Side-chain chemistry at the interface between a helical minibinder and PurS

A protein surface made largely of loops poses a double problem for a binder: its greasy side chains need to be covered, while its backbone amides and carbonyls need hydrogen-bonding partners if they are to give up water. The site studied here was of this kind. It lay on PurS from Leptospiraceae, a subunit of the purine biosynthesis enzyme phosphoribosylformylglycinamidine synthase, and the binder was a helical protein of 89 residues. All structures and outcomes described here were predicted by modelling, and none was tested by experiment.

Target sequence: MYIAKIQVVLKESVLDPQGSTVKKVLSEVGEKSVQDVRVGKYIELKIDAPSEEVARKDVERLCDKILVNHIIETYSMNIQKI

Starting binder sequence: SKEAERERLMEKAVEEGLKEVMEAFEKEPTLENAMDGFLKFSKKIQKKFTFEEAMRVVKEAARKAIKALKKEDEKVGKEFEKIMKQLYQ

Structure prediction before any mutation:
């Protein structure tokens, strides 16, 4: 059994409304040194696989096809045996 | 006034954004090219304007691009609209 920890973020060129709202709040409370805020998604998958290599390939396929919109997002992930 | 000049710059930027989307789309009429044009524009706007100004410019450019793309290719226009609503609704 493996757990995949996936971080999905908007591409840098996408104006991030949620990140920008957070930045505005930070500025209003005096944290003006914050230059940019990006808000993404965190996904955990528990997956049955015979090895870490198979689990990684399965997770990559799911990210590429379903979990991540490649037009506006990028992702990174790591896999741990549980 | 300085406020009027700012609004004029923002209106000009909106028209430039629409132009970038449509020029990219005309090279190859795909969602990917339309989005590429829009994202290049969005990156430029983030450097020229405050967040609030950039959000207004990007939203208005998206609205105009949706209308223009739907006129040229309804399927691409609807898909572009879906992404814009996901991002900026």
């Amino acid at each position: 059994m493996y757990i995949a920890k996936i971080q999905v973020v908007l591409k840098e060129s996408v104006l991030d409304p949620q990140g920008s709202t957070v930045k505005k709040v930070l500025s209003e409370v005096g944290e003006k040194s914050v230059q940019d805020v990006r808000v993404g998604k965190y996904i955990e998958l528990k997956i049955d696989a015979p090895s870490e290599e198979v689990a990684r390939k399965d997770v990559e396929r799911l990210c590429d096809k379903i979990l991540v919109n490649h037009i506006i997002e990028t992702y990174s992930m790591n896999i741990q045996k549980i | 006034s300085k406020e009027a000049e700012r609004e004029r710059l923002m209106e000009k930027a909106v028209e430039e954004g629409l132009k970038e989307v449509m020029e990219a789309f005309e090279k190859e009429p795909t969602l990917e090219n339309a989005m590429d044009g829009f994202l290049k524009f969005s990156k430029k706007i983030q450097k020229k304007f405050t967040f609030e100004e950039a959000m207004r410019v990007v939203k208005e450019a998206a609205r105009k691009a949706i209308k223009a793309l739907k006129k040229e290719d309804e399927k691409v226009g609807k898909e572009f609209e879906k992404i814009m609503k996901q991002l900026y609704q």

On the target, the site comprised a loop from Glu12 to Leu15, an adjoining helix bearing Pro17, Ser20 and Lys24, and a second loop carrying Ile71 and Ile72. The binder met it with helices 2, 3 and 4. Each mutant was built on and compared with the best design so far, called the reference, which was initially the starting binder.

The first mutation, Q46I, replaced a glutamine in binder helix 2 that hydrogen-bonded to the backbone of target Ser13 and lay against Leu15. The predicted strength of binding fell. No reliable model of the complex emerged, so the new contacts were unknown. Isoleucine cannot form a side-chain hydrogen bond, and it may have left a polar group on the target without a partner.

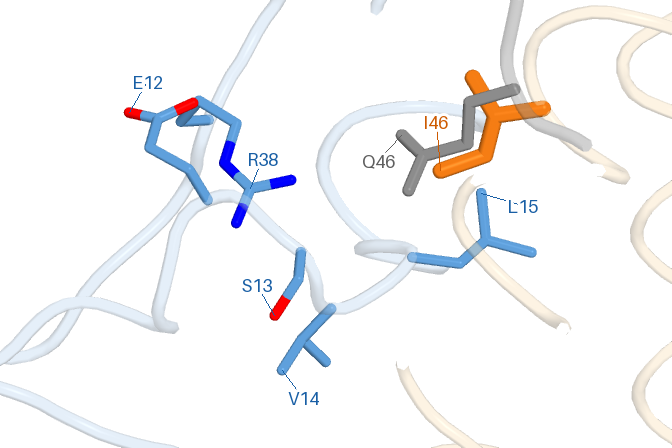
Q46I beside target Ser13, Val14 and Leu15, with the old side chain in gray, the new one in orange and target residues in blue. Dashes in these pictures mark polar contacts in a single prediction; the discussion ignores those that don't recur across predictions.

L39N, also in helix 2, changed a leucine that rested on target Ser13 and Val14. In the predictions it seemed not to matter for binding. Asn39 only grazed those residues, and the binder also lost the hydrogen bond from Ser42 to the Ser13 backbone and the contact of Phe51 with Leu15. These contacts were apparently dispensable, and the mutation was not kept.

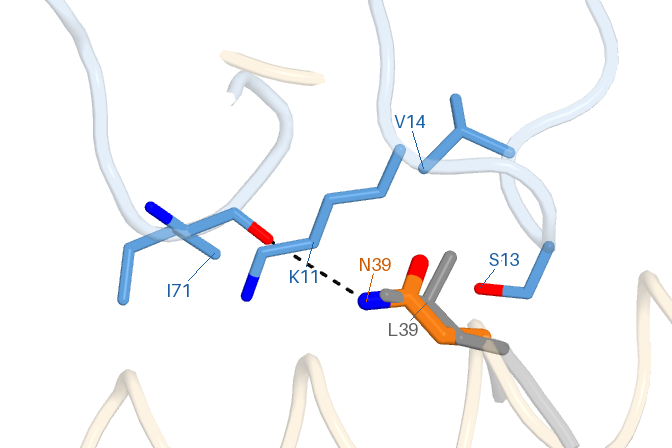
L39N near target Ser13, Val14 and Ile71.

E52D shortened a glutamate in helix 3 that formed a salt bridge with target Lys24. The mutant was expected to bind about as avidly as the reference. Aspartate kept the charge but scarcely reached the lysine. The bridge may have been worth little, as is common where water competes for both charges.

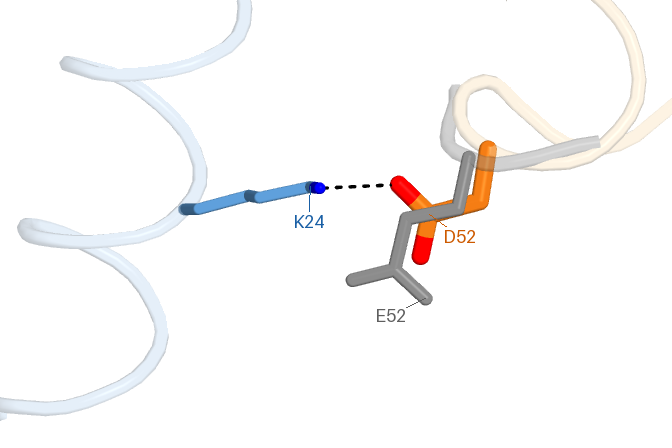
E52D opposite target Lys24.

E52D/K82E combined that shortening of the Lys24 partner with a charge reversal at binder Lys82, in helix 4, which had no persistent contact with the target. The pair was predicted to be affinity-neutral. Asp52 again hardly met Lys24, Glu82 stayed clear of the target, and binder Lys43 no longer leaned on Ser13. Charge at position 82 seemed to have little influence.

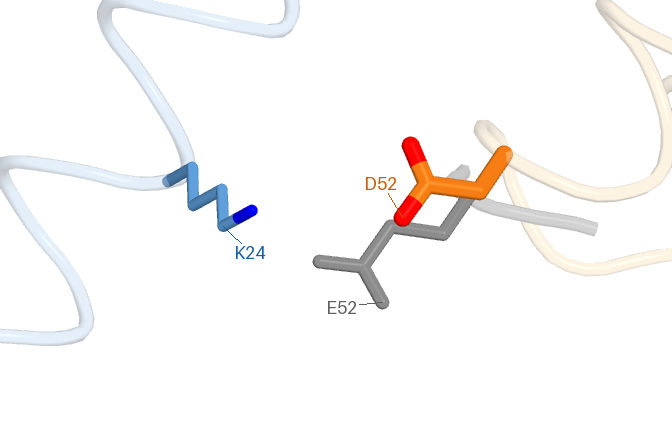
E52D, from the E52D/K82E mutant, with target Lys24.

L39F/Y88W enlarged two binder residues: Leu39, over target Ser13 and Val14, and Tyr88 in helix 4, which touched Leu15 and Pro17 and hydrogen-bonded to the Leu15 backbone. As modelled, the mutant bound much like the reference. Phe39 lay against Val14 and Ile72, while Trp88 kept the nonpolar contacts without the hydrogen bond. Binder Lys43 parted from Ser13, and Met55 from Leu15. Larger rings could be accommodated, though gains and losses may have cancelled.

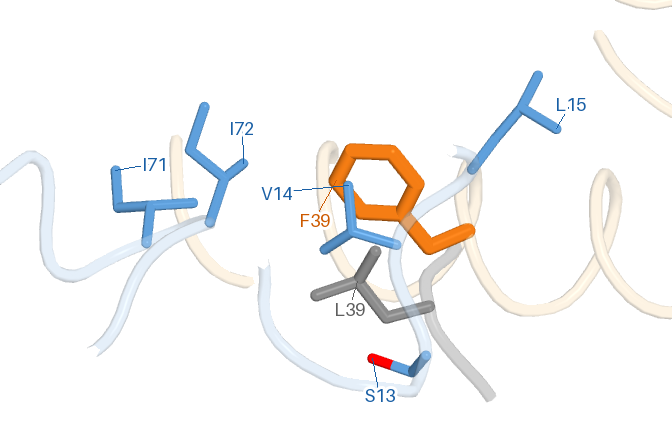
L39F, from the L39F/Y88W mutant, near target Ser13, Val14 and Ile72.

L31R/Y88W paired the same replacement of Tyr88, beside Leu15 and Pro17, with an arginine in place of Leu31, a helix 2 residue that covered target Ile71. This mutant ranked below the reference for predicted binding. It could not be placed on the target with confidence. Since Trp88 had been tolerated alongside Phe39, suspicion fell on the charge brought up against Ile71, although L31R was not examined alone.

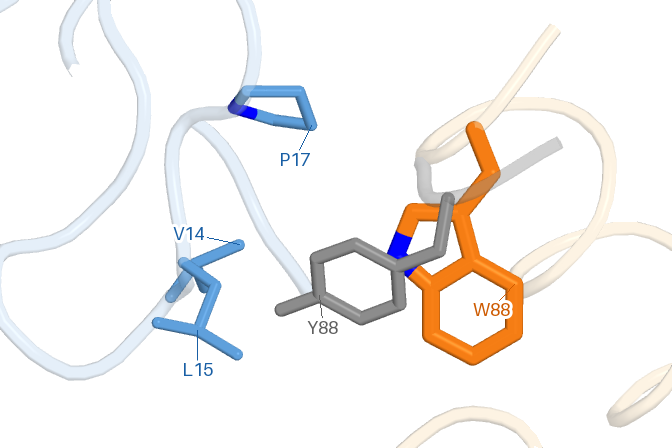
Y88W, from the L31R/Y88W mutant, near target Val14, Leu15 and Pro17.

Q86L/L87E altered neighbours in helix 4. Gln86 only brushed target Asn69 and Ile72, whereas Leu87 sat against Val14 and Ile72. The computed strength of binding decreased. The binding mode was too uncertain to assign contacts. A carboxylate among those nonpolar side chains would be costly to strip of water, which offered a plausible cause, but the two mutations were not separated.

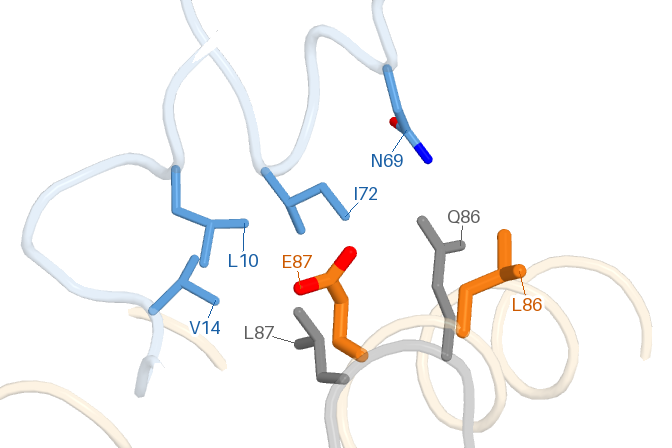
Q86L/L87E near target Leu10, Val14, Asn69 and Ile72.

V58I added a methylene group to a helix 3 valine in contact with target Leu15. It appeared to make little difference to predicted binding. Ile58 met Leu15 just as the valine had, so in this setting the extra carbon seemed to find nothing more to cover.

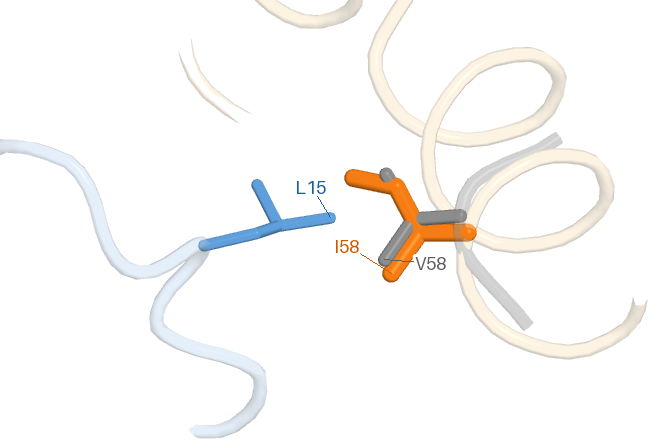
V58I beside target Leu15.

I83M replaced a branched residue in helix 4, lying across target Ile71 and Ile72, with a more flexible one. The models indicated that it should bind about as well as the reference. Met83 covered both isoleucines, while binder Phe51 picked up a contact with Asp16 and Tyr88 drew away from Pro17. Nonpolar character may have mattered more here than exact shape.

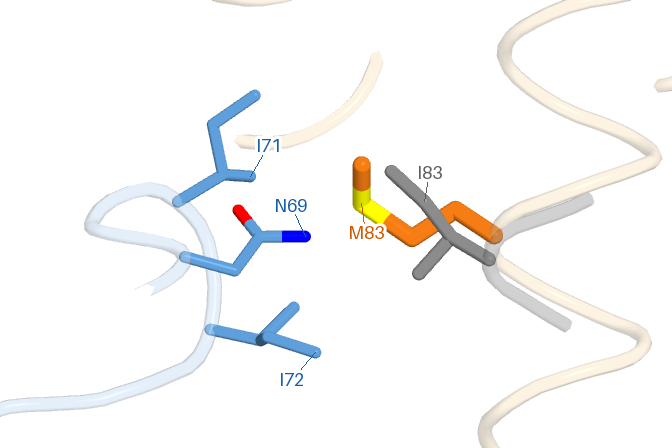
I83M with target Asn69, Ile71 and Ile72.

M55L changed a methionine in helix 3 that spanned target Leu15 and Pro17. It was computed to be an affinity-neutral change. The shorter leucine reached only Pro17, and binder Lys43 lost touch with Ser13. Other binder residues still surrounded Leu15, which may explain the tolerance. The starting binder remained the reference.

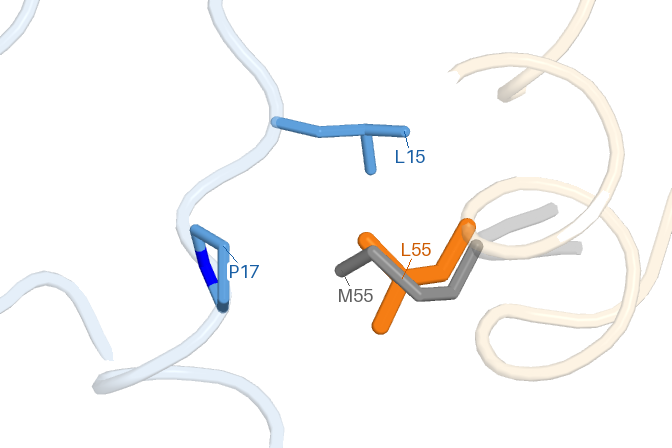
M55L near target Leu15 and Pro17.

L31I/L39N changed two leucines in helix 2, the one on target Ile71 and the one on Ser13 and Val14. The mutant was predicted to be a far stronger binder, and it became the reference. Ile31 still covered Ile71, now joined by binder Glu32, and Asn39 settled against Ser13 and Val14. Binder Ser42 and Gln46 gave up their hydrogen bonds to the Ser13 backbone; instead, Lys43 bonded to the backbone of Glu12 and Gln46 to Ser20. Binder Phe51 left Leu15 and lay along the target helix. So wide a rearrangement suggested that the binder had seated itself differently. Because L39N alone had been neutral, the gain seemed to require Ile31, but whether Ile31 would suffice by itself was unknown.

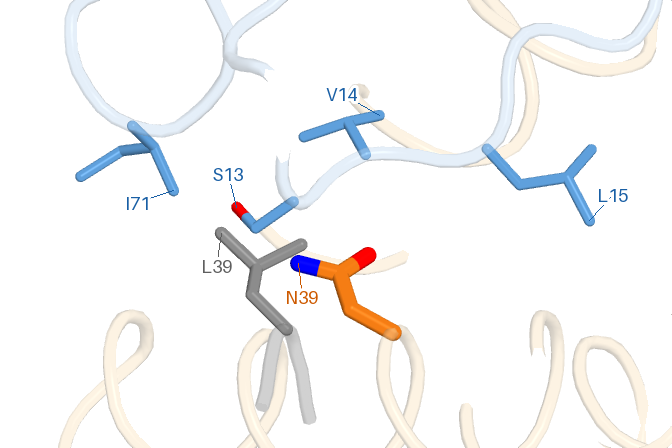
L39N, from the L31I/L39N mutant, near target Ser13, Val14 and Leu15.

F41L, made on this new reference, reduced the size of a helix 2 residue that had no lasting contact with the target. It ranked far lower for predicted binding. Leu41 did not engage the target either, yet the Lys43 bond to Glu12, the Gln46 bond to Ser20 and the Asn39 contact with Val14 all disappeared. Binder Met55 and Tyr88 returned to Leu15, the tyrosine with its backbone hydrogen bond, much as in the starting complex. The phenyl ring may have supported the binder's own fold and so held helix 2 in the more favorable position.

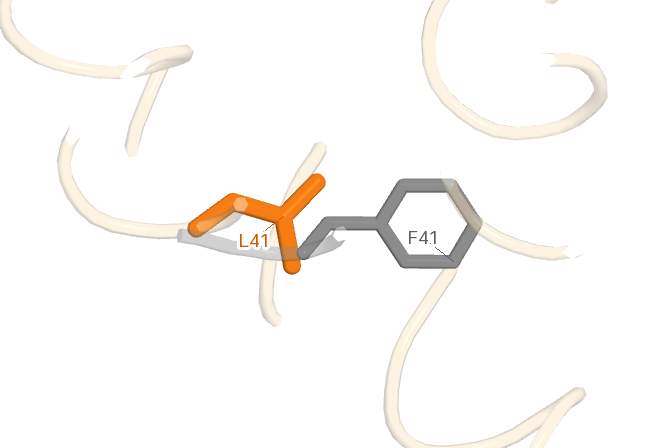
F41L, with no target residue close enough to be drawn.

L87S put a small polar residue in place of the helix 4 leucine, which in this reference nestled among target Leu10, Val14, Pro17 and Ile72. Predicted binding strength dropped sharply. The modelling did not settle on a trustworthy complex. Serine would probably leave this nonpolar hollow unfilled, a reading consistent with the earlier loss when Glu87 was introduced together with Leu86.

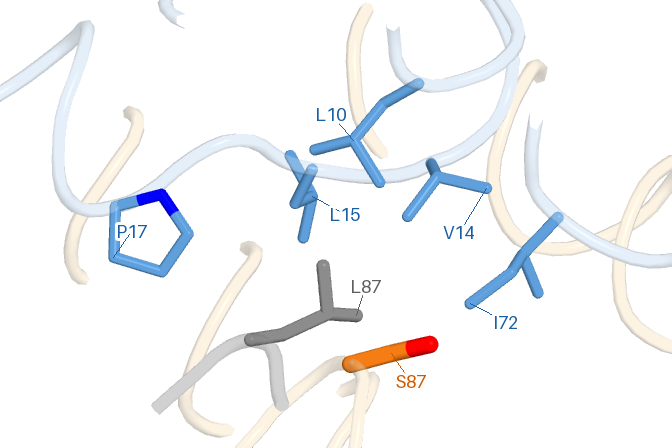
L87S among target Leu10, Val14, Pro17 and Ile72.

V58I was then revisited in the L31I/L39N background, where Val58 made no regular contact with the target. In the predictions it seemed to help binding, and it was carried into the reference. Ile58 just reached target Leu15, and binder Lys43 shifted its contact from Ser13 to Leu15. The added carbon may have narrowed a gap that opened when the interface rearranged, which would explain why it had done nothing when valine already touched Leu15.

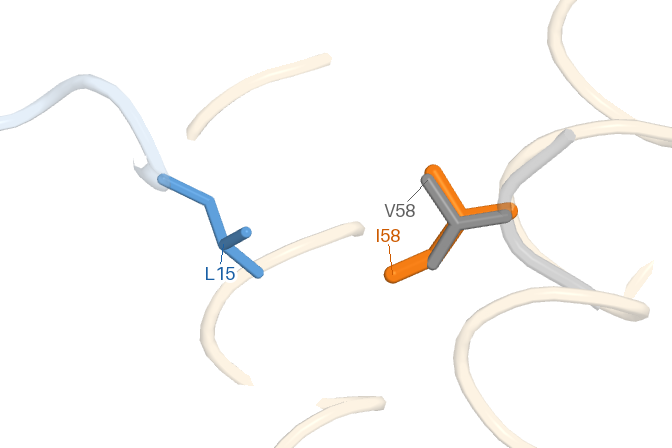
V58I in the L31I/L39N background, with target Leu15.

V76I made the same enlargement at a helix 4 valine lying away from the target. The mutant was expected to bind less avidly than the reference. Ile76 also stayed out of the interface, and binder Lys43 lost its contact with Leu15. A disturbance of the binder's internal packing was possible, but the contacts gave no clear explanation.

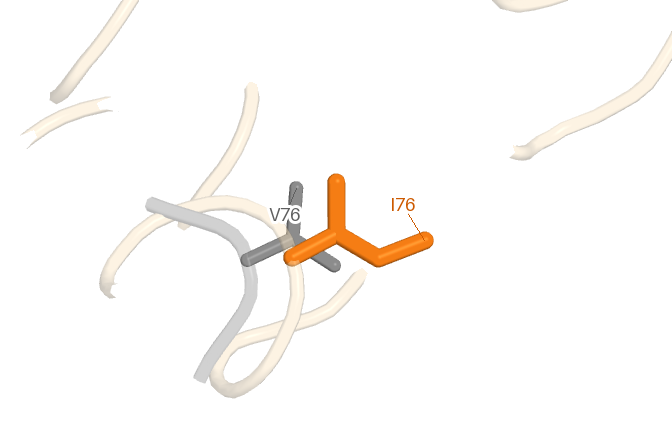
V76I, with no target residue near enough to appear.

A4E/F51K introduced charges at Ala4, in helix 1 and outside the interface, and at Phe51, whose ring in helix 3 lay along target Ser20, Thr21 and Lys24. The pair was predicted to be strongly affinity-reducing. No dependable bound structure was obtained. Lys51 would remove a broad packing surface and bring a positive charge near Lys24, making it the likelier cause, though a contribution from Glu4 could not be excluded.

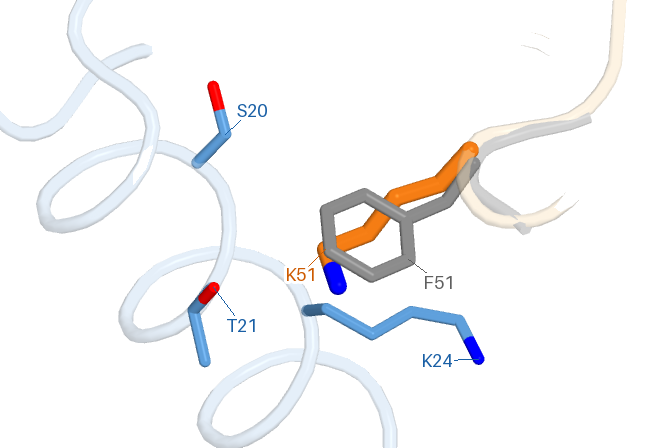
F51K, with the mutant laid onto the pose of the reference, beside target Ser20, Thr21 and Lys24.

E52D was applied to the current reference, in which Glu52 still formed its salt bridge with target Lys24. The mutant was essentially no different in predicted binding. Asp52 once more made only glancing contact with the lysine, suggesting that a close ion pair added little in either arrangement.

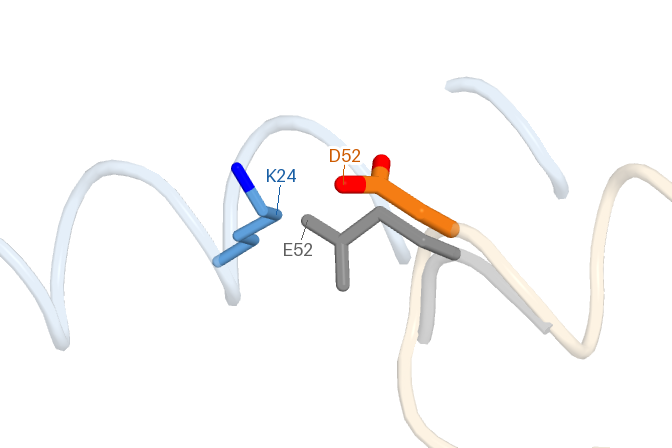
E52D in the L31I/L39N/V58I background, opposite target Lys24.

K43R/I58V replaced binder Lys43, which hydrogen-bonded to the backbone of target Glu12 and lay against Leu15, and reverted Ile58, which lightly touched Leu15. Set against the reference, it ranked lower for predicted binding. Arg43 bonded to the Ser13 backbone instead, and Val58 fell out of contact, so neither held Leu15. The reversion undid an earlier gain and might account for the loss by itself, leaving the effect of arginine unresolved.

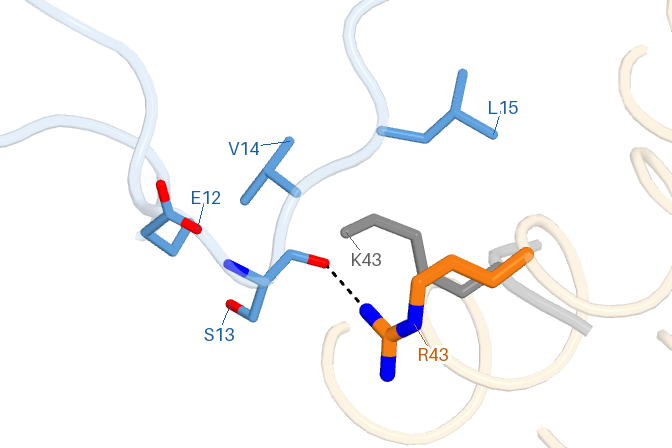
K43R, from the K43R/I58V mutant, along target Glu12, Ser13, Val14 and Leu15.

The best design overall was therefore L31I/L39N/V58I, which was predicted to bind far better than the starting binder and had a confidently modelled interface.

Final binder sequence: SKEAERERLMEKAVEEGLKEVMEAFEKEPTIENAMDGFNKFSKKIQKKFTFEEAMRVIKEAARKAIKALKKEDEKVGKEFEKIMKQLYQ

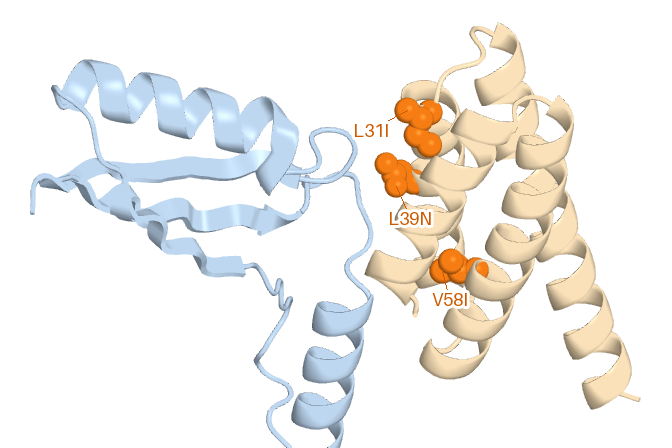
The whole final complex, with the target in pale blue, the binder in pale orange and the side chains that differ from the start as orange spheres.

Taken together, the predictions favored a binder that anchored itself with nonpolar side chains and met the target's polar groups from helix 2. The clearest anchor was Leu87, set among target Leu10, Val14, Pro17 and Ile72. Ile31, Met35 and Ile83 covered target Ile71, with methionine an acceptable substitute at 83 in the starting binder. Phe51 lay along the target helix, and isoleucine was preferred at 58 once the interface had rearranged. Among the polar residues, Gln46 bonded to target Ser20, Lys43 to the Glu12 backbone and Gln86 to Glu73, while Asn39 was favored in the company of Ile31. Either acidic residue served at 52, opposite Lys24.

The predictions argued against a small polar residue at 87 and against exchanging the amide of Gln46 for a hydrocarbon. Less directly, since each came with a second mutation, they argued against charges at 31, 51 and 87. They also favored leaving Phe41 and Val76 unchanged, although neither made steady contact with the target.